The target is a hemerythrin domain-containing protein from Betaproteobacteria.

Target sequence: MSRIRAYMSADHRRCDAHFVAAEEAVLAGDWEAAGAAFRRYGDALDAHLAMEEEVLFPAFEEETGMTGGPTAMMRAEHRELRSLVRRVQDALTHREVEAWLGSSEMLRILAQQHDLKEEGVLYPMMDRALAGRQDELLPQIASLAAEAADA

Starting sequence of the 70-residue minibinder: RRRRRRRRRRRRRRRRISESLRRFIRKQADRFLDSWMWFLAELAKRGYSSEEIKELAEQVLKIAEILLSV

The predicted pose of the binder on its target:
Amino acid sequence: MSRIRAYMSADHRRCDAHFVAAEEAVLAGDWEAAGAAFRRYGDALDAHLAMEEEVLFPAFEEETGMTGGPTAMMRAEHRELRSLVRRVQDALTHREVEAWLGSSEMLRILAQQHDLKEEGVLYPMMDRALAGRQDELLPQIASLAAEAADA
Amino acid sequence: RRRRRRRRRRRRRRRRISESLRRFIRKQADRFLDSWMWFLAELAKRGYSSEEIKELAEQVLKIAEILLSV
Repeated sequence: MSRIRAYMSADHRRCDAHFVAAEEAVLAGDWEAAGAAFRRYGDALDAHLAMEEEVLFPAFEEETGMTGGPTAMMRAEHRELRSLVRRVQDALTHREVEAWLGSSEMLRILAQQHDLKEEGVLYPMMDRALAGRQDELLPQIASLAAEAADA
Repeated sequence: RRRRRRRRRRRRRRRRISESLRRFIRKQADRFLDSWMWFLAELAKRGYSSEEIKELAEQVLKIAEILLSV
């Protein structure tokens, strides 16, 4: 019943763990470890967004007949997330404390609110709208996660 | 002139930091509400019952309230 929500929410937690590791590394003064952890966050996020952009959003848009609503809003937020990821990576590469503090705070807030909207409304709605297609769709998103983890 | 410019810069810096975050949060909540309210109206046209629409709207409002509580 909530298989999409359960899977994708857990995947948010997987991405979050890498971000937390990067934050912890910066606090420890280990910029090299912070950069490595944040690259893992970027890779995890890319896989997560691919699950949505290549599989779940198209399926939801097909089933509902609408492309201009919540999925359009989330696609726009994905672009903002990618932009912030690049800014955070630049700050870590150049070891710029103020740029890191500012950009990582914005990224954390945007990601948290983005995830809340998905977990609270969009994913439950997807589980409803795509109830007959979960056996088709869940293996596809799991395959994208496995490919990213092996890279 | 220098005194006015200095006061304006201090106020803009402090206001920009707090106001920038508050604008970001409000913008996220507004976009969420606008998008979902439109979507709910379209679902009504596609045969979703009034009860289903009400349940979704209540959840959307609950999430929007949480977004604004940061």

All structures here are computed, and every effect on binding is a prediction drawn from them rather than a measurement.

The first trial, Phe32Glu, leaves predicted affinity far below that of the starting design. The binder's Phe32 projects from a helix onto the target's Met73, Lys117 and Val121, and with glutamate there the complex has no reliable modelled arrangement. Although a carboxylate could in principle pair with lysine, this patch probably needs the broad nonpolar face of the ring.

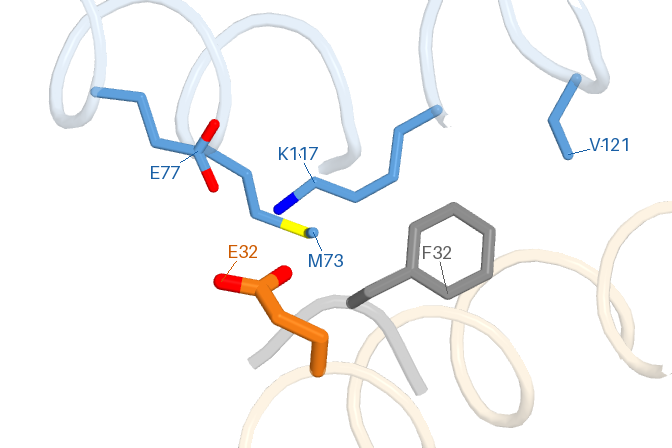
Phe32Glu beside target Met73, Glu77, Lys117 and Val121, with the old side chain gray, the new one orange and target residues blue. Dashes in these pictures mark polar contacts in a single prediction; the text counts only contacts that most of the models share.

The Leu40Ile variant, in the same helix, is predicted to bind more tightly than the starting design and replaces it as the incumbent, the best design so far. Neither isomer makes lasting contact with the target, so the contacts do not explain the gain.

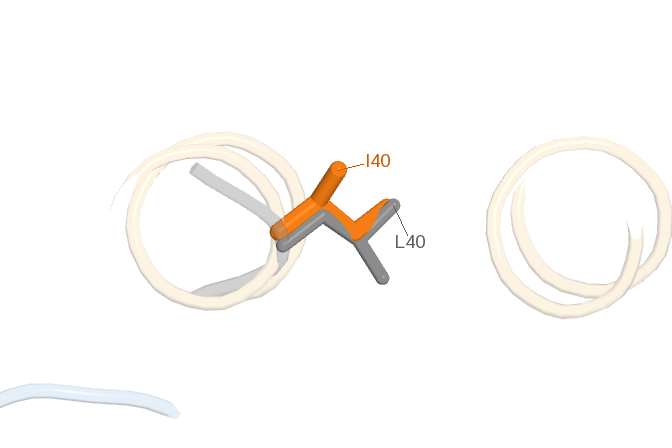
Leu40Ile, with no target residue near enough to be drawn.

Trp36Ser likely disfavors complex formation relative to the incumbent. The binder's indole rests against target Pro70, Val121, Leu122 and Met125, whereas serine only grazes Pro70 and Val121. Nearby binder residues adjust, with Ile40 reaching target Met125, but apparently cannot replace so much hydrophobic surface. Trp36 stays.

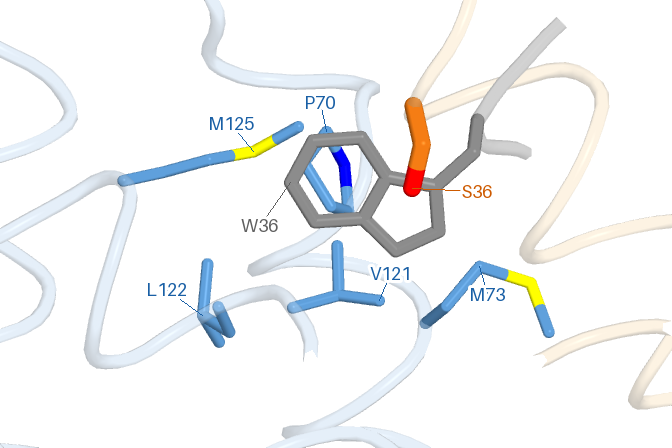
Trp36Ser with target Pro70, Met73, Val121, Leu122 and Met125.

Assessed against the incumbent, Ile17Leu is judged about equivalent in predicted binding. Ile17 lies in a binder loop and just brushes target Glu105. Leucine loses that touch, which seems to have been worth little, and the substitution is not kept.

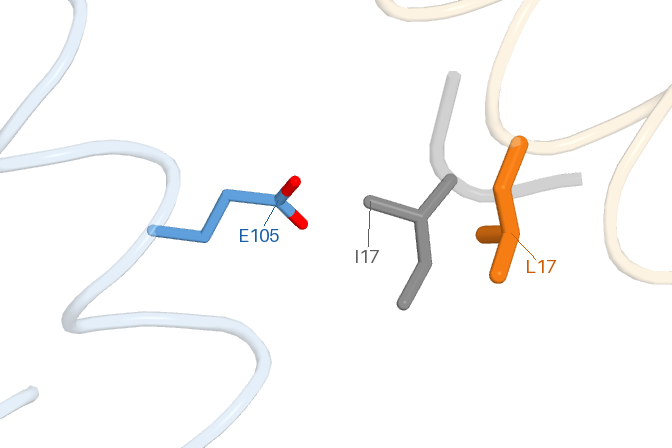
Ile17Leu near target Glu105.

Leu43Met registers a predicted affinity gain and joins Ile40 in the incumbent. Leucine at this helical position packs against target Met66, which the more flexible methionine only skims. Meanwhile binder Arg46 gains a hydrogen bond to the backbone of target Gly65, and binder Glu52 loses its salt bridge to target Arg128. The benefit may be indirect, since these mixed changes give no clear explanation.

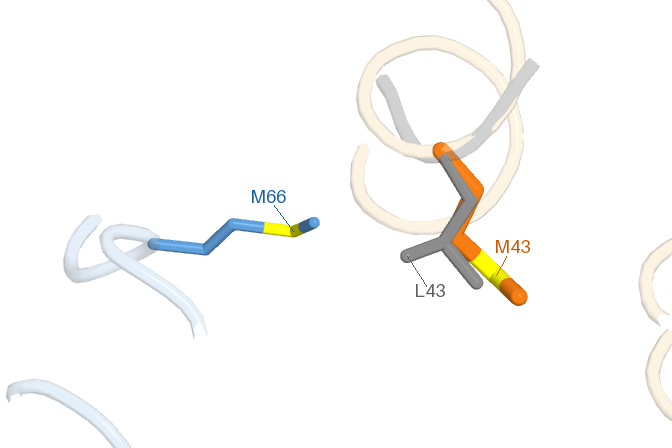
Leu43Met beside target Met66.

With Ile63Val, modelled affinity stays near that of the incumbent. Ile63, in the binder's C-terminal helix, covers target Leu116, Gly120 and Val121. Valine, one carbon smaller, gives up Leu116 but holds the other two, suggesting that a branched nonpolar group suffices even when shortened. Isoleucine is retained.

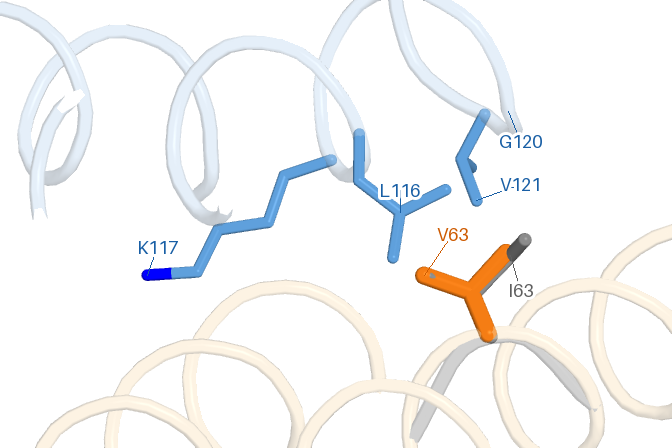
Ile63Val with target Leu116, Lys117, Gly120 and Val121.

The Glu42Pro variant is expected to bind far more weakly than the incumbent. Binder Glu42 lies against target Met66, and proline loses this contact. The disturbance spreads along the helix: binder Trp38 also leaves Met66, while Trp36 and Phe32 part from target Met125 and Val121, respectively. Proline lacks the amide hydrogen needed for helical hydrogen bonding, so it plausibly distorts the support for these aromatic residues. Glu42 stays.

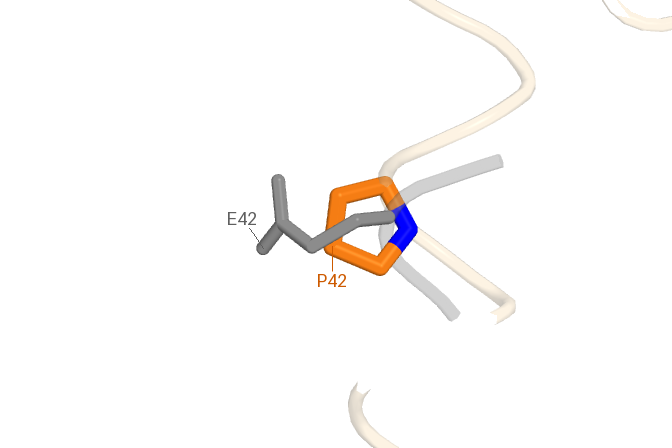
Glu42Pro, with the old binder overlaid on the new pose and no target residue close enough to show.

Trp36Met is likely to hinder complex formation and is set aside. Methionine keeps the contacts with target Pro70, Val121 and Met125 but misses Leu122, and binder Val60 comes away from Val121. Taken with the serine result, this suggests that hydrophobicity alone is insufficient and that the site favors the size and flat shape of an indole.

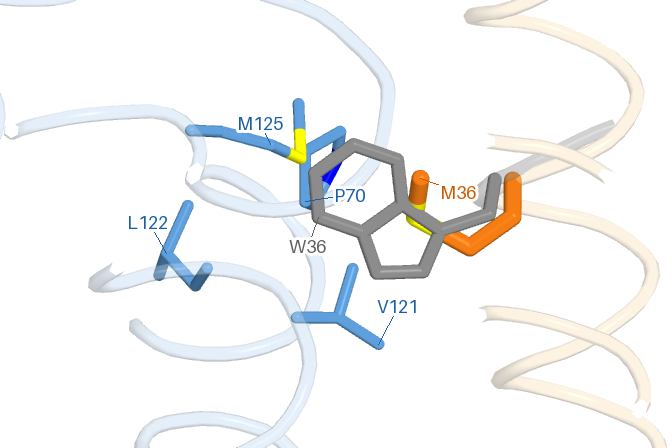
Trp36Met among target Pro70, Val121, Leu122 and Met125.

Arg31Glu, compared with the incumbent, shows about the same computed binding. The binder's helical Arg31 forms salt bridges with target Glu77 and Glu80, whereas glutamate forms neither and merely brushes Met73. A new hydrogen bond from binder Gln28 to target Lys117 may compensate, or the bridges may be worth little, as is common for ion pairs exposed to water. The incumbent keeps arginine.

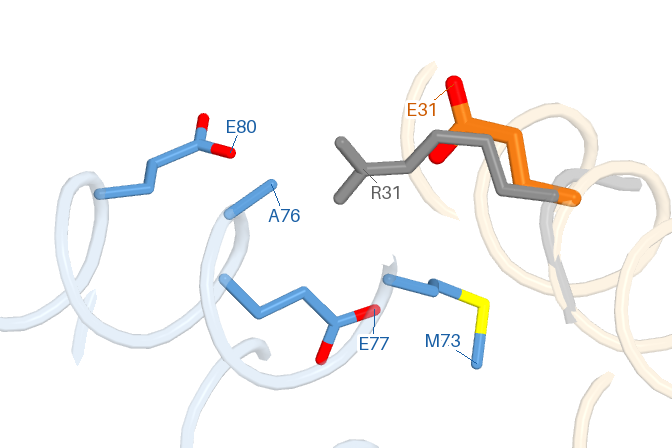
Arg31Glu near target Met73, Ala76, Glu77 and Glu80.

Ile63Asp signals a large predicted loss of affinity and is discarded. The binder shifts on the target, so that aspartate sits against Ile109 and hydrogen-bonds to Gln113, away from the Leu116, Gly120 and Val121 that isoleucine covers. Binder Phe24 and Phe32 lose their contacts with target Leu110 and Lys117, respectively. Since valine is tolerated here, the likely problem is the cost of burying a charge against a nonpolar patch.

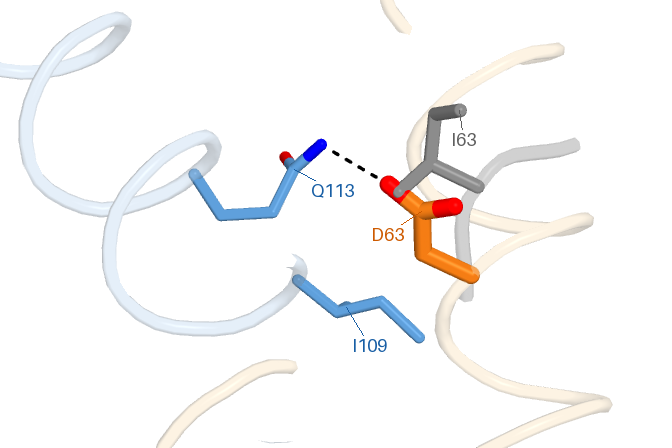
Ile63Asp with target Ile109 and Gln113, the old binder superimposed on the new pose.

Ile17Leu, now tried in the design that carries Met43, again leaves predicted affinity essentially unchanged. The loop residue's faint contact with target Glu105 disappears as before. Binder Phe24 gains target Met106, while binder Leu21 and Ile25 lose target Glu105 and Gln113, respectively. These exchanges appear to balance, and Ile17 remains.

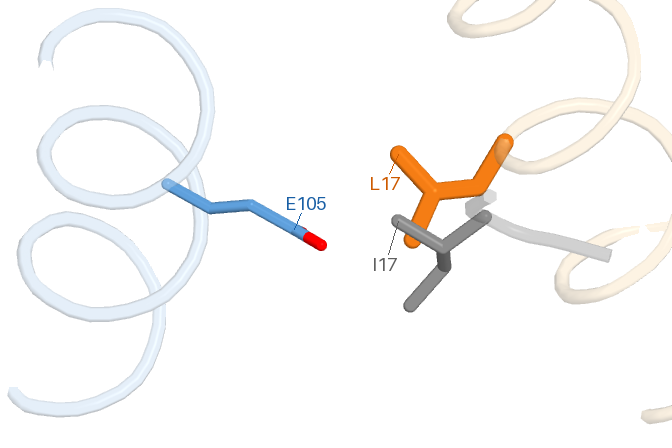
Ile17Leu and the nearby target Glu105.

The Gln59Ala variant and the incumbent are predicted to bind about equally. From the binder's C-terminal helix, Gln59 hydrogen-bonds to the backbone of target Gly120, while alanine only lightly touches Gly120 and Val121. The bond may do little more than replace one to water, and binder Ile63 also picks up target Lys117. Gln59 is kept.

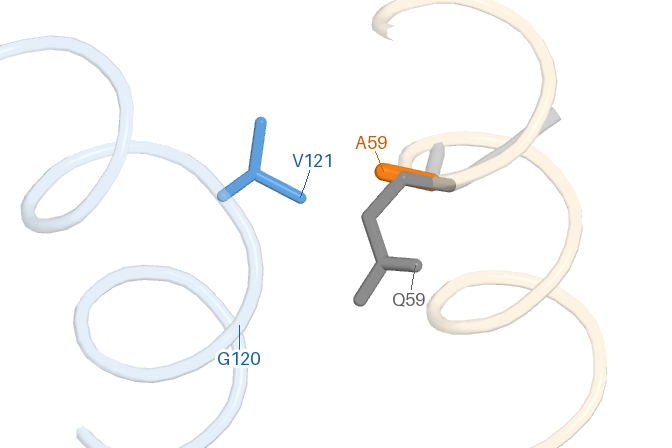
Gln59Ala beside target Gly120 and Val121.

Glu55His likely has little effect on complex formation and is not adopted. One turn earlier in the same helix, binder Glu55 forms a salt bridge with target Arg128, which histidine scarcely reaches. The hydrogen bond from binder Gln59 to target Gly120 lapses too, reinforcing the inference that these polar links are dispensable.

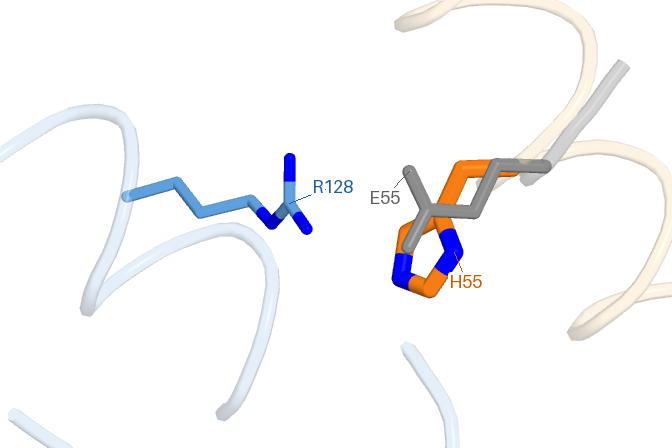
Glu55His next to target Arg128.

Set against the incumbent, Arg46Lys is judged comparable in modelled binding. Near the end of its helix, binder Arg46 donates hydrogen bonds to the backbone of target Thr64 and Gly65 and packs on Met66. Lysine preserves only the packing, so a long aliphatic stem may be enough here. It also seems doubtful that the Gly65 bond alone explains the earlier gain from Leu43Met. Arg46 stays.

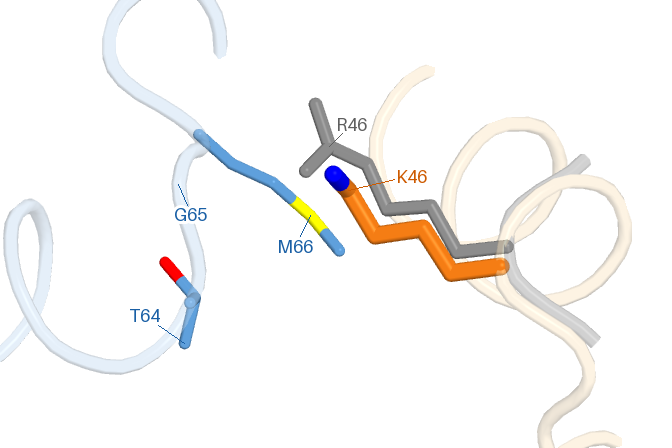
Arg46Lys with target Thr64, Gly65 and Met66.

Leu21Phe brings a predicted gain in affinity and enters the incumbent. Early in the helix that bears the binder's aromatic residues, Leu21 contacts target Glu105 and Met106, whereas phenylalanine contacts Met106 and Ile109. The larger ring thus trades a charged neighbor for a hydrophobic one, a plausible source of the improvement. Binder Ile25 likewise moves from target Gln113 to Leu110, while binder Ile17 and Phe24 settle against target Glu105 and Glu80, respectively.

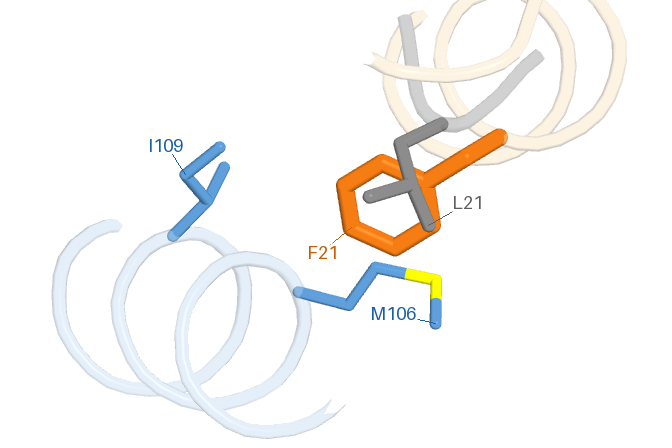
Leu21Phe against target Met106 and Ile109, with the old binder laid over the new pose.

With Leu67Arg, predicted affinity falls far below that of the incumbent. Leu67, near the binder's C terminus, nestles among target Gln113, Leu116 and Lys117, but arginine finds no stable partner. Binder Ile63 also loses target Gly120 and Val121, and binder Ile66 loses Leu116. A long cationic side chain probably fits poorly beside Lys117 and loosens this stretch of helix from the target. Leu67 is retained.

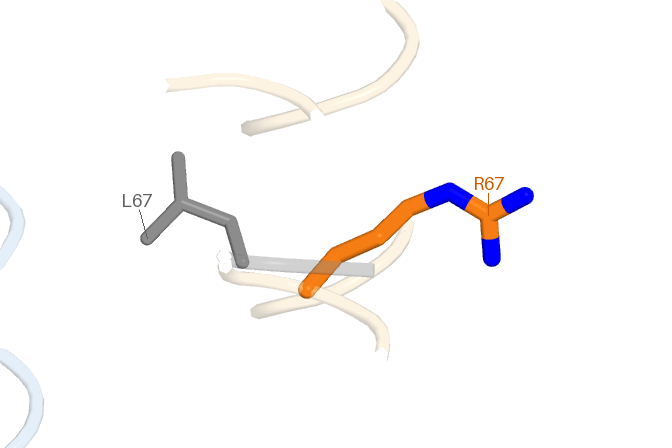
Leu67Arg, with the old binder overlaid on the new pose and no target residue within drawing range.

The Phe39Tyr variant is expected to bind about as well as the incumbent. The binder's helical Phe39 is surrounded by target Phe60, Thr64, Met66, Pro70 and Met125, and tyrosine keeps all but Thr64. The shared ring presumably does the work, with the hydroxyl tolerated but offering no evident advantage, so phenylalanine stays.

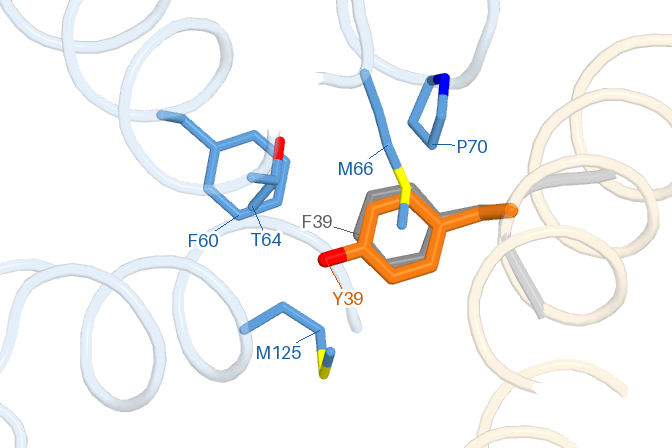
Phe39Tyr amid target Phe60, Thr64, Met66, Pro70 and Met125.

The best design overall is Leu21Phe + Leu40Ile + Leu43Met. It is predicted to bind far better than the starting design, and its interface is modelled with confidence.

Final sequence: RRRRRRRRRRRRRRRRISESFRRFIRKQADRFLDSWMWFIAEMAKRGYSSEEIKELAEQVLKIAEILLSV

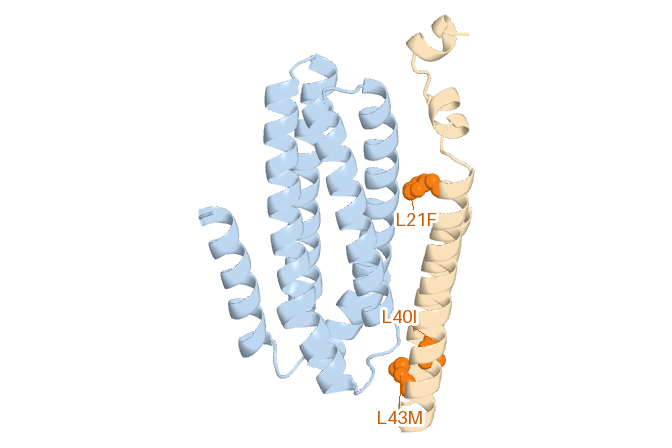
The whole final complex, with the target pale blue, the binder pale orange and the side chains that differ from the start shown as orange spheres.

For this target, the predictions favor a largely hydrophobic face spread over two binder helices. One supplies aromatic rings: Phe21 for target Met106 and Ile109, Phe32 for Lys117 and Val121, Trp36 for the Pro70, Val121, Leu122 and Met125 patch, and phenylalanine or tyrosine at 39 for the site around Phe60 and Met66. The other supplies aliphatic side chains, with isoleucine or valine at 63 over target Gly120 and Val121, and Leu67 against Gln113, Leu116 and Lys117. Binder Ile40 and Met43 are also favored, although their own contacts do not show why.

The polar interactions of binder positions 31, 46, 55 and 59 can be given up in single substitutions at little predicted cost, and position 17 accepts isoleucine or leucine. The predictions argue against glutamate at 32, aspartate at 63, arginine at 67, a smaller side chain in place of Trp36, and proline within the helix at 42.